The target is a cro/C1-type helix-turn-helix domain from a bacterium of the Terrabacteria group, a small fold commonly used to bind DNA.

Target sequence: MSKVYLKKLGKNIRNARINNGLSQEKLAELIGKTRNYVGMVERAELNVSVKSLFDFAKVLNVEPKEFFEF

The site follows a helix from K11 to N20, continues through the G21 to S23 loop into the next helix, and takes in a patch from K58 to E69. The binder is an antibody Fv.

Starting design: VH: EVQLVESGGGLVQPGGSLRLSCAASGFSINFYGMHWVRQAPGKGLEWVASINPYLGLTYYADSVKGRFTISADTSKNTAYLQMNSLRAEDTAVYYCARLSGSINYPGHFQYWGQGTLVTVSS VL: DIQMTQSPSSLSASVGDRVTITCRASQSISDYLAWYQQKPGKAPKLLIYSADKLHSGVPSRFSGSRSGTDFTLTISSLQPEDFATYYCQQIDLSGGLVATFGQGTKVEIK

Structure prediction before any mutation:
Amino acid sequence: MSKVYLKKLGKNIRNARINNGLSQEKLAELIGKTRNYVGMVERAELNVSVKSLFDFAKVLNVEPKEFFEF
Amino acid sequence: EVQLVESGGGLVQPGGSLRLSCAASGFSINFYGMHWVRQAPGKGLEWVASINPYLGLTYYADSVKGRFTISADTSKNTAYLQMNSLRAEDTAVYYCARLSGSINYPGHFQYWGQGTLVTVSS
Amino acid sequence: DIQMTQSPSSLSASVGDRVTITCRASQSISDYLAWYQQKPGKAPKLLIYSADKLHSGVPSRFSGSRSGTDFTLTISSLQPEDFATYYCQQIDLSGGLVATFGQGTKVEIK
């Protein structure tokens, strides 16, 4: 498992959240998850699903591919 | 070219109201949002309010909650700051500012307007 | 809320001096710190973003660094146009669009 890539992915999700002015709690609410879930995704403490990536992309108004630009 | 132009500053009495405008060009405020930062004479910078029109979210500093309202008219690409119940300590130059929008390096204000002066005085 | 402690509040220096300004965050903010320069009557200008990245068009005598929650702006050889007030700024990693500025450092001619 490439933890390095999961960390880069989590950072890009966090940065997109920050660009949208969202707290972790508010982002979690918008995607139907918990604040802890969003925190774990951002810190690469779990293996985020592709479905969740699409949900993040929709709420954060980015193309899903932008999360992988590292 | 990104440009931000504030307007609407002036002299107002304590307890009065004033509406500031921030006209934006070169980007859509619907997706980038807008921020107000003020600076009292001889003092530092203070964040005041932010809006995300895409998600319909607003944020306020404790010092202005309940008195100031940030809004946006995305068809005019303009943000507004409605200031009510003004106090002497609200006297400041008011800047509008936008974040860079960079996914790699977020969180900094890359673009600023020229500022508009609000004076609250008897 | 994250507090930013900026020091010194003012300093006097001569052209050619090395100038160092610090900001300390009350908790971890990763690299999400920026530095701004402001001259009297003007809007702030971005100098440094992401703790150590130089904004386009900013002279290379400006640099930023981070050690934990301590952040430093350095001007390696002060120029006449660098006499200004400098601010650090951070954003809360978990709390949304709350931006916090340091109190500022005024750099004056000795």
């Amino acid at each position: 498992m490439s933890k390095v890539y999961l960390k880069k992915l989590g950072k890009n999700i966090r940065n997109a959240r920050i660009n949208n002015g969202l707290s972790q709690e508010k982002l979690a609410e918008l995607i139907g998850k918990t604040r802890n879930y969003v925190g774990m995704v951002e810190r690469a403490e779990l293996n985020v699903s592709v479905k969740s990536l699409f949900d993040f992309a929709k709420v954060l108004n980015v193309e899903p591919k932008e999360f992988f630009e590292f | 070219e990104v440009q931000l132009v504030e307007s609407g500053g002036g002299l107002v009495q304590p307890g009065g109201s004033l509406r500031l405008s921030c006209a934006a060009s070169g980007f859509s405020i619907n997706f980038y949002g807008m921020h107000w930062v003020r600076q009292a004479p001889g003092k530092g910078l203070e964040w005041v309010a932010s809006i995300n029109p895409y998600l319909g979210l607003t944020y306020y500093a404790d010092s202005v909650k309940g008195r100031f309202t940030i809004s946006a008219d995305t068809s005019k690409n303009t943000a507004y700051l409605q200031m009510n119940s003004l106090r002497a300590e609200d006297t400041a130059v008011y800047y509008c500012a936008r974040l860079s929008g960079s996914i790699n390096y977020p969180g900094h204000f890359q673009y600023w307007g020229q500022g508009t002066l609000v004076t609250v005085s008897s | 809320d994250i507090q930013m402690t900026q020091s010194p509040s003012s300093l006097s220096a001569s052209v050619g001096d090395r100038v160092t300004i610090t900001c300390r965050a009350s908790q971890s903010i990763s690299d999400y710190l920026a530095w701004y320069q402001q001259k009297p009557g003007k809007a702030p200008k971005l100098l440094i973003y992401s703790a150590d990245k130089l904004h386009s068009g900013v002279p290379s005598r400006f640099s930023g660094s981070r050690s934990g929650t301590d952040f430093t702006l350095t001007i390696s050889s002060l120029q006449p146009e660098d006499f200004a007030t400098y601010y650090c700024q951070q954003i809360d990693l978990s709390g949304g669009l709350v931006a916090t500025f340091g109190q500022g450092t005024k750099v004056e001619i000795k």

Numbering is sequential along each chain, not an antibody scheme. Binder residues are labelled heavy or light, and unlabelled residues belong to the target. Each variant is compared with the parent sequence, the best design up to that point. All structures and binding changes here are computed predictions, not measurements.

## Heavy I103A/light L97I

Introduced into this binder, heavy I103A/light L97I is predicted to be neutral for binding. In CDR-H3, heavy I103 packs against N12, A16, E66 and F67. Alanine gives that up but keeps the main-chain hydrogen bond to N15, while light I97 rests on G21 as the leucine did. The lost packing seems to matter less than its extent suggests, and the parent stays.

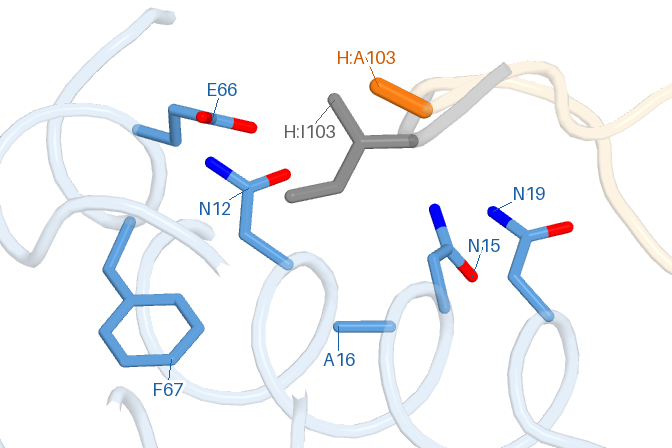
Heavy I103A near N12, N15, A16, E66 and F67, with the old side chain gray, the new one orange and target residues blue. Here and below, any dashes link polar atoms that lie close in one sampled model; the text goes by what most predictions agree on, which may be fewer bonds.

## Heavy F31T/N52D

The binder with heavy F31T/N52D is a far weaker predicted hit than the parent, with no reliable placement on the target. In the parent, heavy F31 in CDR-H1 lies against N61, and heavy N52 in CDR-H2 hydrogen bonds to the N20 backbone. Threonine has less reach, and aspartate cannot donate a hydrogen bond as asparagine can. Either could be responsible, and both are dropped.

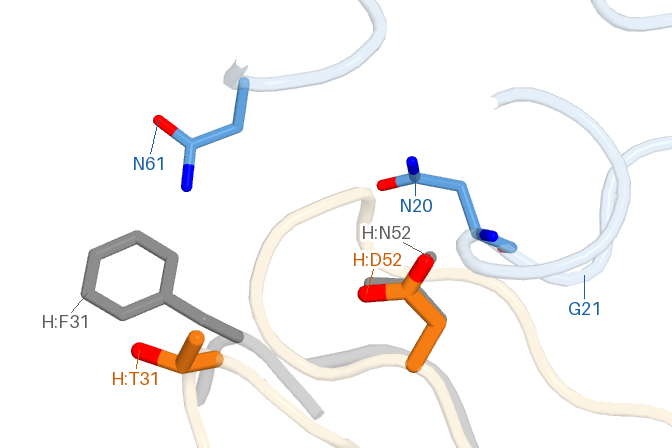
Heavy F31T/N52D laid onto the parent's pose, near N20, G21 and N61.

## Light Y32R/G95D

Light Y32R/G95D gives a computed affinity that is badly compromised, and the pair is discarded. Light Y32 in CDR-L1 packs against R14 and I18 and hydrogen bonds to N15, whereas light G95 only grazes S23. Arginine would put positive charge beside R14, and aspartate could restrict a flexible CDR-L3 turn. Without a trustworthy pose, both remain guesses.

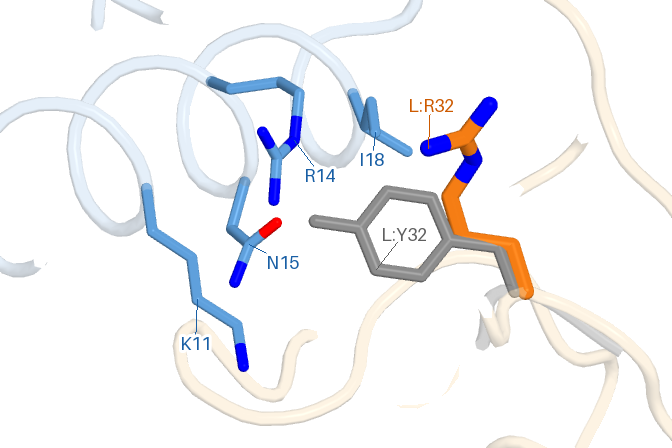
Light Y32R beside K11, R14, N15 and I18.

## Heavy G101Q

Predicted affinity after heavy G101Q is essentially unchanged. The glycine's main chain hydrogen bonds to N19, while glutamine only brushes that residue. This bond appears dispensable, but with nothing gained the parent remains.

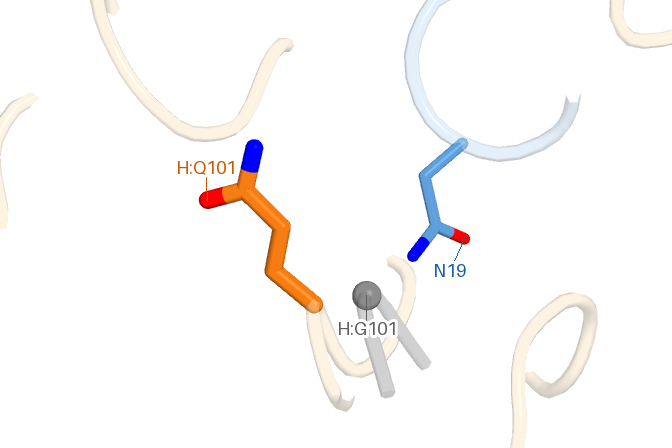
Heavy G101Q next to N19.

## Light S94D

The model says light S94D strengthens the interface, and the variant becomes the parent sequence. The CDR-L3 serine shares a backbone-to-backbone hydrogen bond with Q24, whereas aspartate sits loosely by R17, S23 and Q24. The contacts don't explain the gain. Attraction to the positive R17 is plausible, although no salt bridge appears.

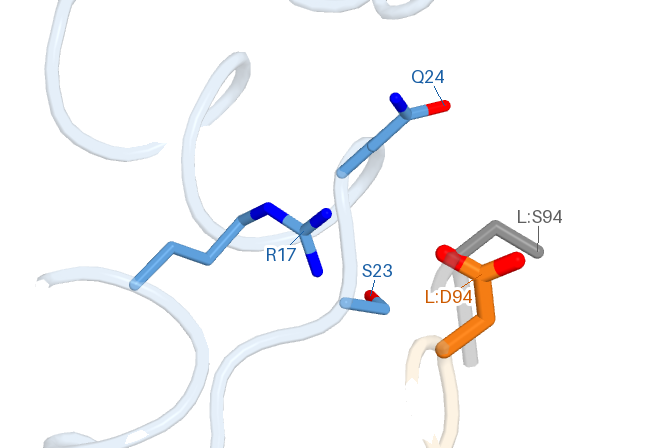
Light S94D with R17, S23 and Q24.

## Heavy Y54D/light L93F

The predicted affinity of the heavy Y54D/light L93F variant comes out far behind the parent's, and no dependable pose emerges. Heavy Y54 in CDR-H2 had hydrogen bonded to the K58 backbone and leaned on N61, while light L93 had bonded to R17 through its main chain. Aspartate may be too short for the first job, and phenylalanine may crowd the second site. Neither is kept.

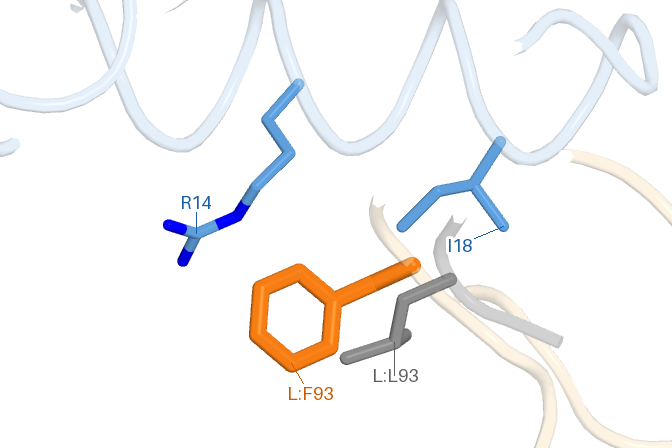
Light L93F near R14 and I18.

## Light G96H

Light G96H is a predicted setback for binding and is left behind. The glycine skims G21, and histidine adds only a faint touch on S23. Other contacts shift: heavy L57 and heavy Y59 pack against L22 and G21, light G95 bonds to the L22 backbone, and heavy G101 loses its bond to N19. The new contacts bring no net benefit, perhaps because this turn is more comfortable with glycine.

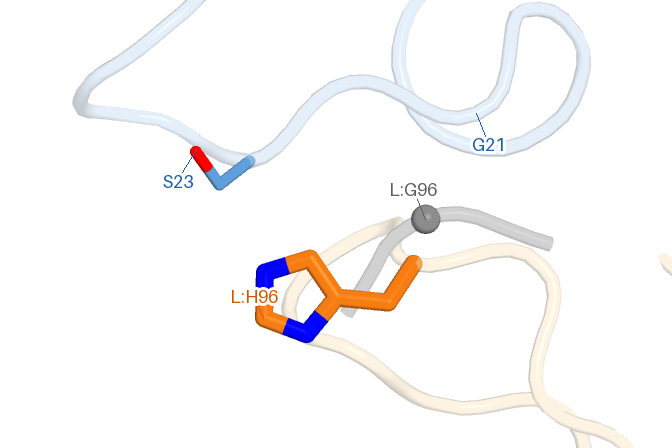
Light G96H beside G21 and S23.

## Heavy F31Y/Y54G

With heavy F31Y/Y54G, the binder is modelled as a much weaker hit, so the parent stands. Heavy Y31 packs on N61 just as phenylalanine did, but heavy G54 reaches neither K58 nor N61. Heavy N104 also loses its main-chain bond to N15, and extra packing on I18, G21 and L22 fails to compensate. The missing side chain at heavy 54 is the likelier cause.

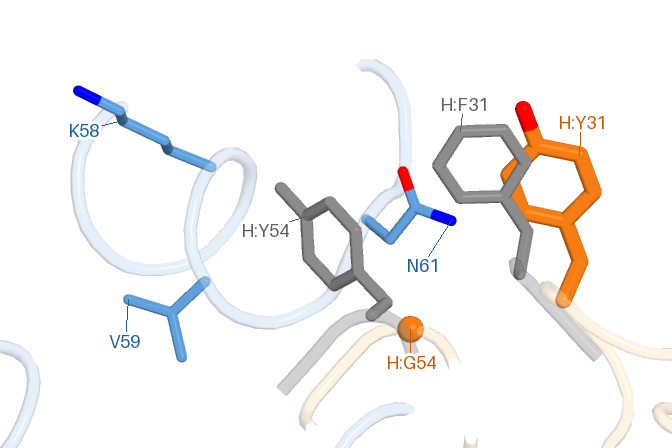
Heavy Y54G and F31Y near K58, V59 and N61.

## Heavy Y54T/I103L

Introduced into the binder, heavy Y54T/I103L sharply compromises predicted affinity and leaves the pose uncertain. Both are rejected. Leucine changes the shape offered to N12, A16, E66 and F67, though an earlier variant tolerated even alanine there. Suspicion therefore falls on the threonine: as with aspartate and glycine, a short residue at heavy 54, unlikely to reach K58 and N61, accompanies a large loss.

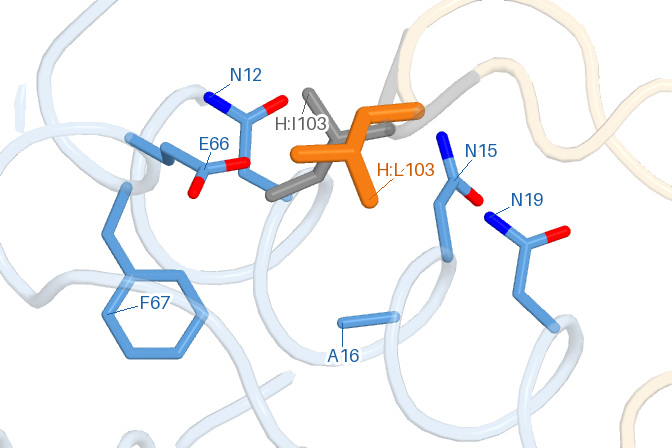
Heavy I103L among N12, N15, A16, N19, E66 and F67.

## Light D94I/G95N

Computed affinity after light D94I/G95N is reduced, and the parent is retained. Light I94 makes more contact than aspartate, bonding through its main chain to R17 and Q24 and packing against Q24. Light N95 grazes L22 and S23, where glycine had no steady partner. Meanwhile, heavy N52 and heavy L55 each lose a contact with N20. The cost could come from that shift, the lost charge or the replaced glycine.

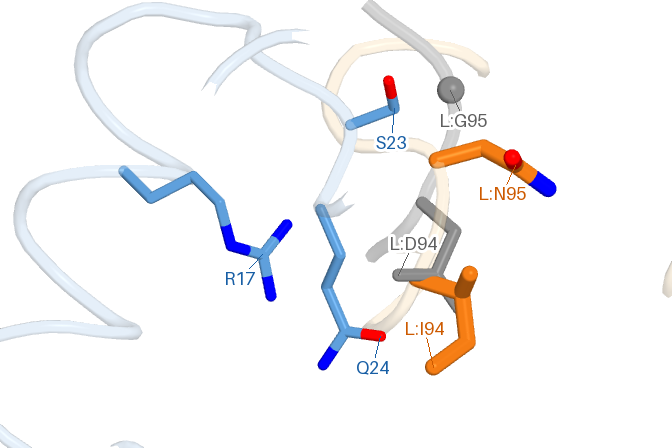
Light D94I/G95N with R17, S23 and Q24.

## Heavy L57K/light Y32I

According to the model, heavy L57K/light Y32I greatly weakens the interface, and neither mutation survives. Light Y32 had hydrogen bonded to R14 and N15 and packed on I18, while heavy L57 lightly touched L22 and K26. The binder now adopts a different pose in which neither replacement holds a contact. Isoleucine lacks tyrosine's ring and hydroxyl, which probably matters, though lysine near K26 could also be unwelcome.

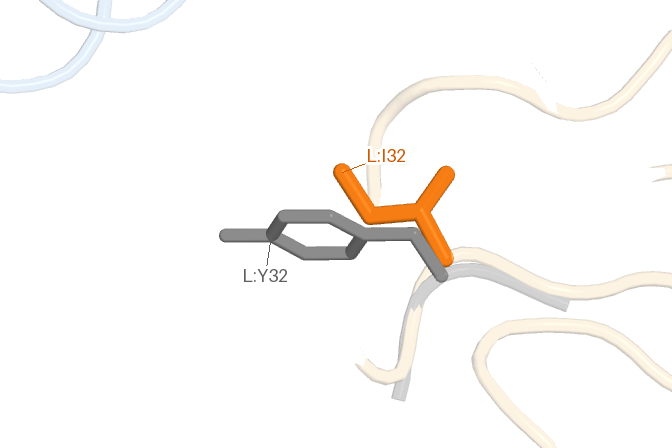
Light Y32I, with the old binder laid onto the new pose and no target residue close enough to draw.

## Heavy F31Y/light S30D

Set against the parent, heavy F31Y/light S30D comes out ahead in predicted affinity, and both mutations are carried forward. Light S30 in CDR-L1 had no steady contact, but aspartate forms a salt bridge with R14. Heavy Y31 preserves the packing on N61. The charge pairing is the more obvious explanation, although the two are not tested separately. This result also supports blaming heavy Y54G for the earlier loss alongside heavy F31Y.

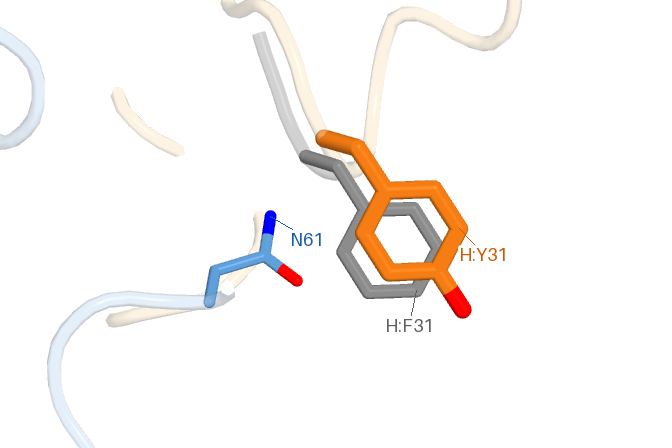
Heavy F31Y against N61.

## Heavy Y105I

In this binder, heavy Y105I is expected to make little difference to binding, and it is not adopted. Tyrosine brushes N15, and isoleucine brushes N19 instead. Heavy N104 loses hydrogen bonds to N12, N15 and E69, while heavy L99 and heavy G107 engage N19 and light I91 packs on I18. CDR-H3 seems able to trade one set of contacts for another.

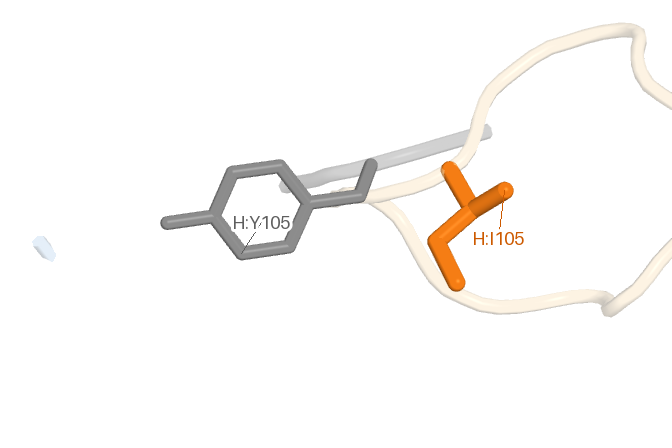
Heavy Y105I, with no target residue close enough to draw.

## Heavy Y54R/H108A

The binder carrying heavy Y54R/H108A is a stronger predicted hit and becomes the parent sequence. Arginine keeps the packing on N61 and swaps tyrosine's bond to the K58 backbone for bonds to N20 and the V59 backbone. A long side chain tipped with hydrogen-bond donors plausibly suits these exposed oxygens, which the shorter replacements would struggle to reach.

Heavy 108 has no steady target contact before or after, but it could influence the shape of CDR-H3, so arginine cannot take sole credit. Elsewhere, light D30 adds a salt bridge to K11, heavy G107 bonds to N19 and heavy L57 packs on L22. Heavy N52 gives up a bond to N20, and heavy N104 lets go of N12 and N15.

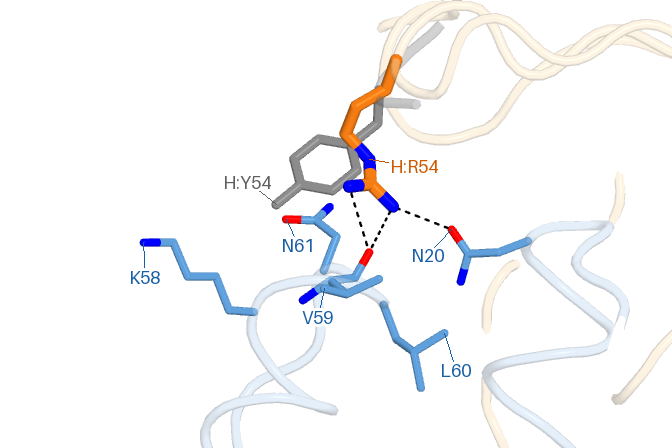
Heavy Y54R with N20, K58, V59, L60 and N61.

## Heavy L55F

Heavy L55F gives a compromised affinity in the prediction, so leucine stays. Leucine packs against N20 and L22, while phenylalanine leaves N20 and contacts L22, L30 and V59. That looks like a good hydrophobic match, but heavy R54 loses its packing on N61, heavy L57 moves from L22 to K26, and light G96 loses its backbone bond to G21. The ring probably displaces its neighbours, and new contacts between light D94 and Q24 do not make up for it.

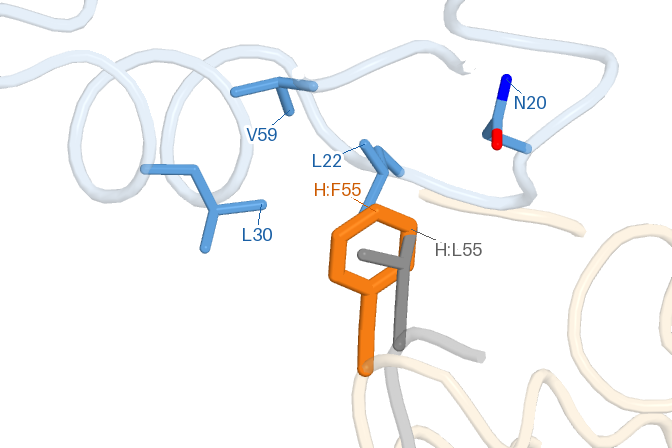
Heavy L55F near N20, L22, L30 and V59.

## Heavy N104K/light L93V

Modelled affinity after heavy N104K/light L93V is about the same, and the parent is kept. Heavy N104 by now only grazes E69, and lysine finds no steady partner despite that nearby acid. Light V93 retains the main-chain bond to R17 and adds packing on I18. Heavy I103 gains packing on N15 while light G96 loses its bond to G21, so the small changes may cancel.

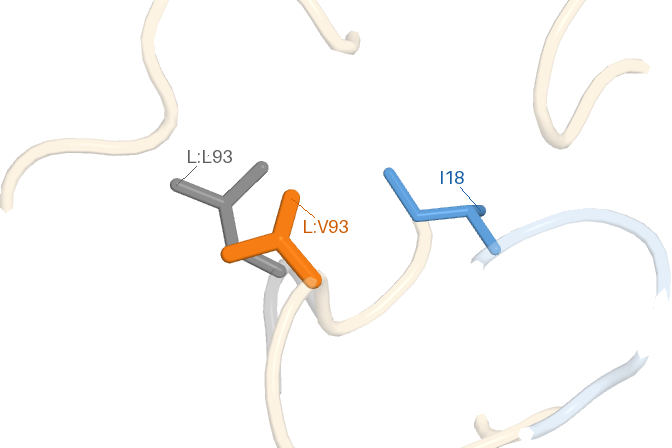
Light L93V beside I18.

## What this target wants

The best design combines heavy F31Y/Y54R/H108A with light S30D/S94D. It is predicted to bind far better than the starting design, with a confidently modelled interface.

Final design: VH: EVQLVESGGGLVQPGGSLRLSCAASGFSINYYGMHWVRQAPGKGLEWVASINPRLGLTYYADSVKGRFTISADTSKNTAYLQMNSLRAEDTAVYYCARLSGSINYPGAFQYWGQGTLVTVSS VL: DIQMTQSPSSLSASVGDRVTITCRASQSIDDYLAWYQQKPGKAPKLLIYSADKLHSGVPSRFSGSRSGTDFTLTISSLQPEDFATYYCQQIDLDGGLVATFGQGTKVEIK

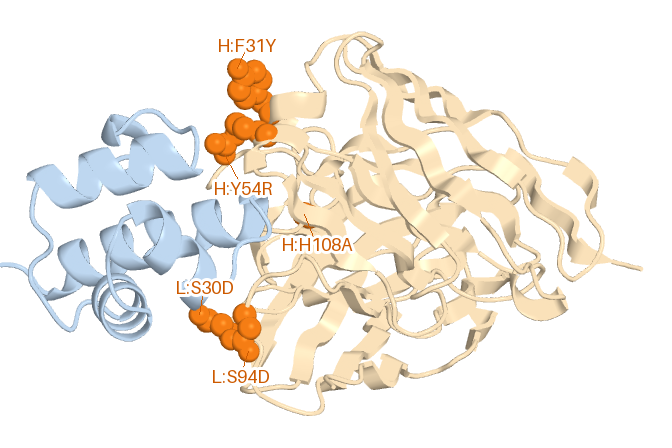
The final complex, with the target pale blue, the binder pale orange and side chains that differ from the start as orange spheres.

The predictions favor negative charge facing the target's basic residues. Light D30 pairs with K11 and R14, and the native light D31 also pairs with K11. Light D94 helps near R17, for less certain reasons. Tyrosine is favored at light 32, where it engages R14, N15 and I18, and both variants replacing it fare badly, each with a second mutation.

On the heavy chain, the predictions favor an aromatic ring at heavy 31 against N61 and a long hydrogen-bonding side chain at heavy 54, with arginine in the best design. Heavy N52 bonds to the N20 backbone, and leucine suits heavy 55 against N20 and L22. CDR-H3 holds N15 and N19 largely through its main chain and tolerates several side-chain changes.

The predictions argue against short residues at heavy 54, phenylalanine at heavy 55 and histidine at light 96, and more tentatively against replacing light G95. Extra contacts alone are a poor guide here, since several variants gain them while disturbing others and lose predicted affinity.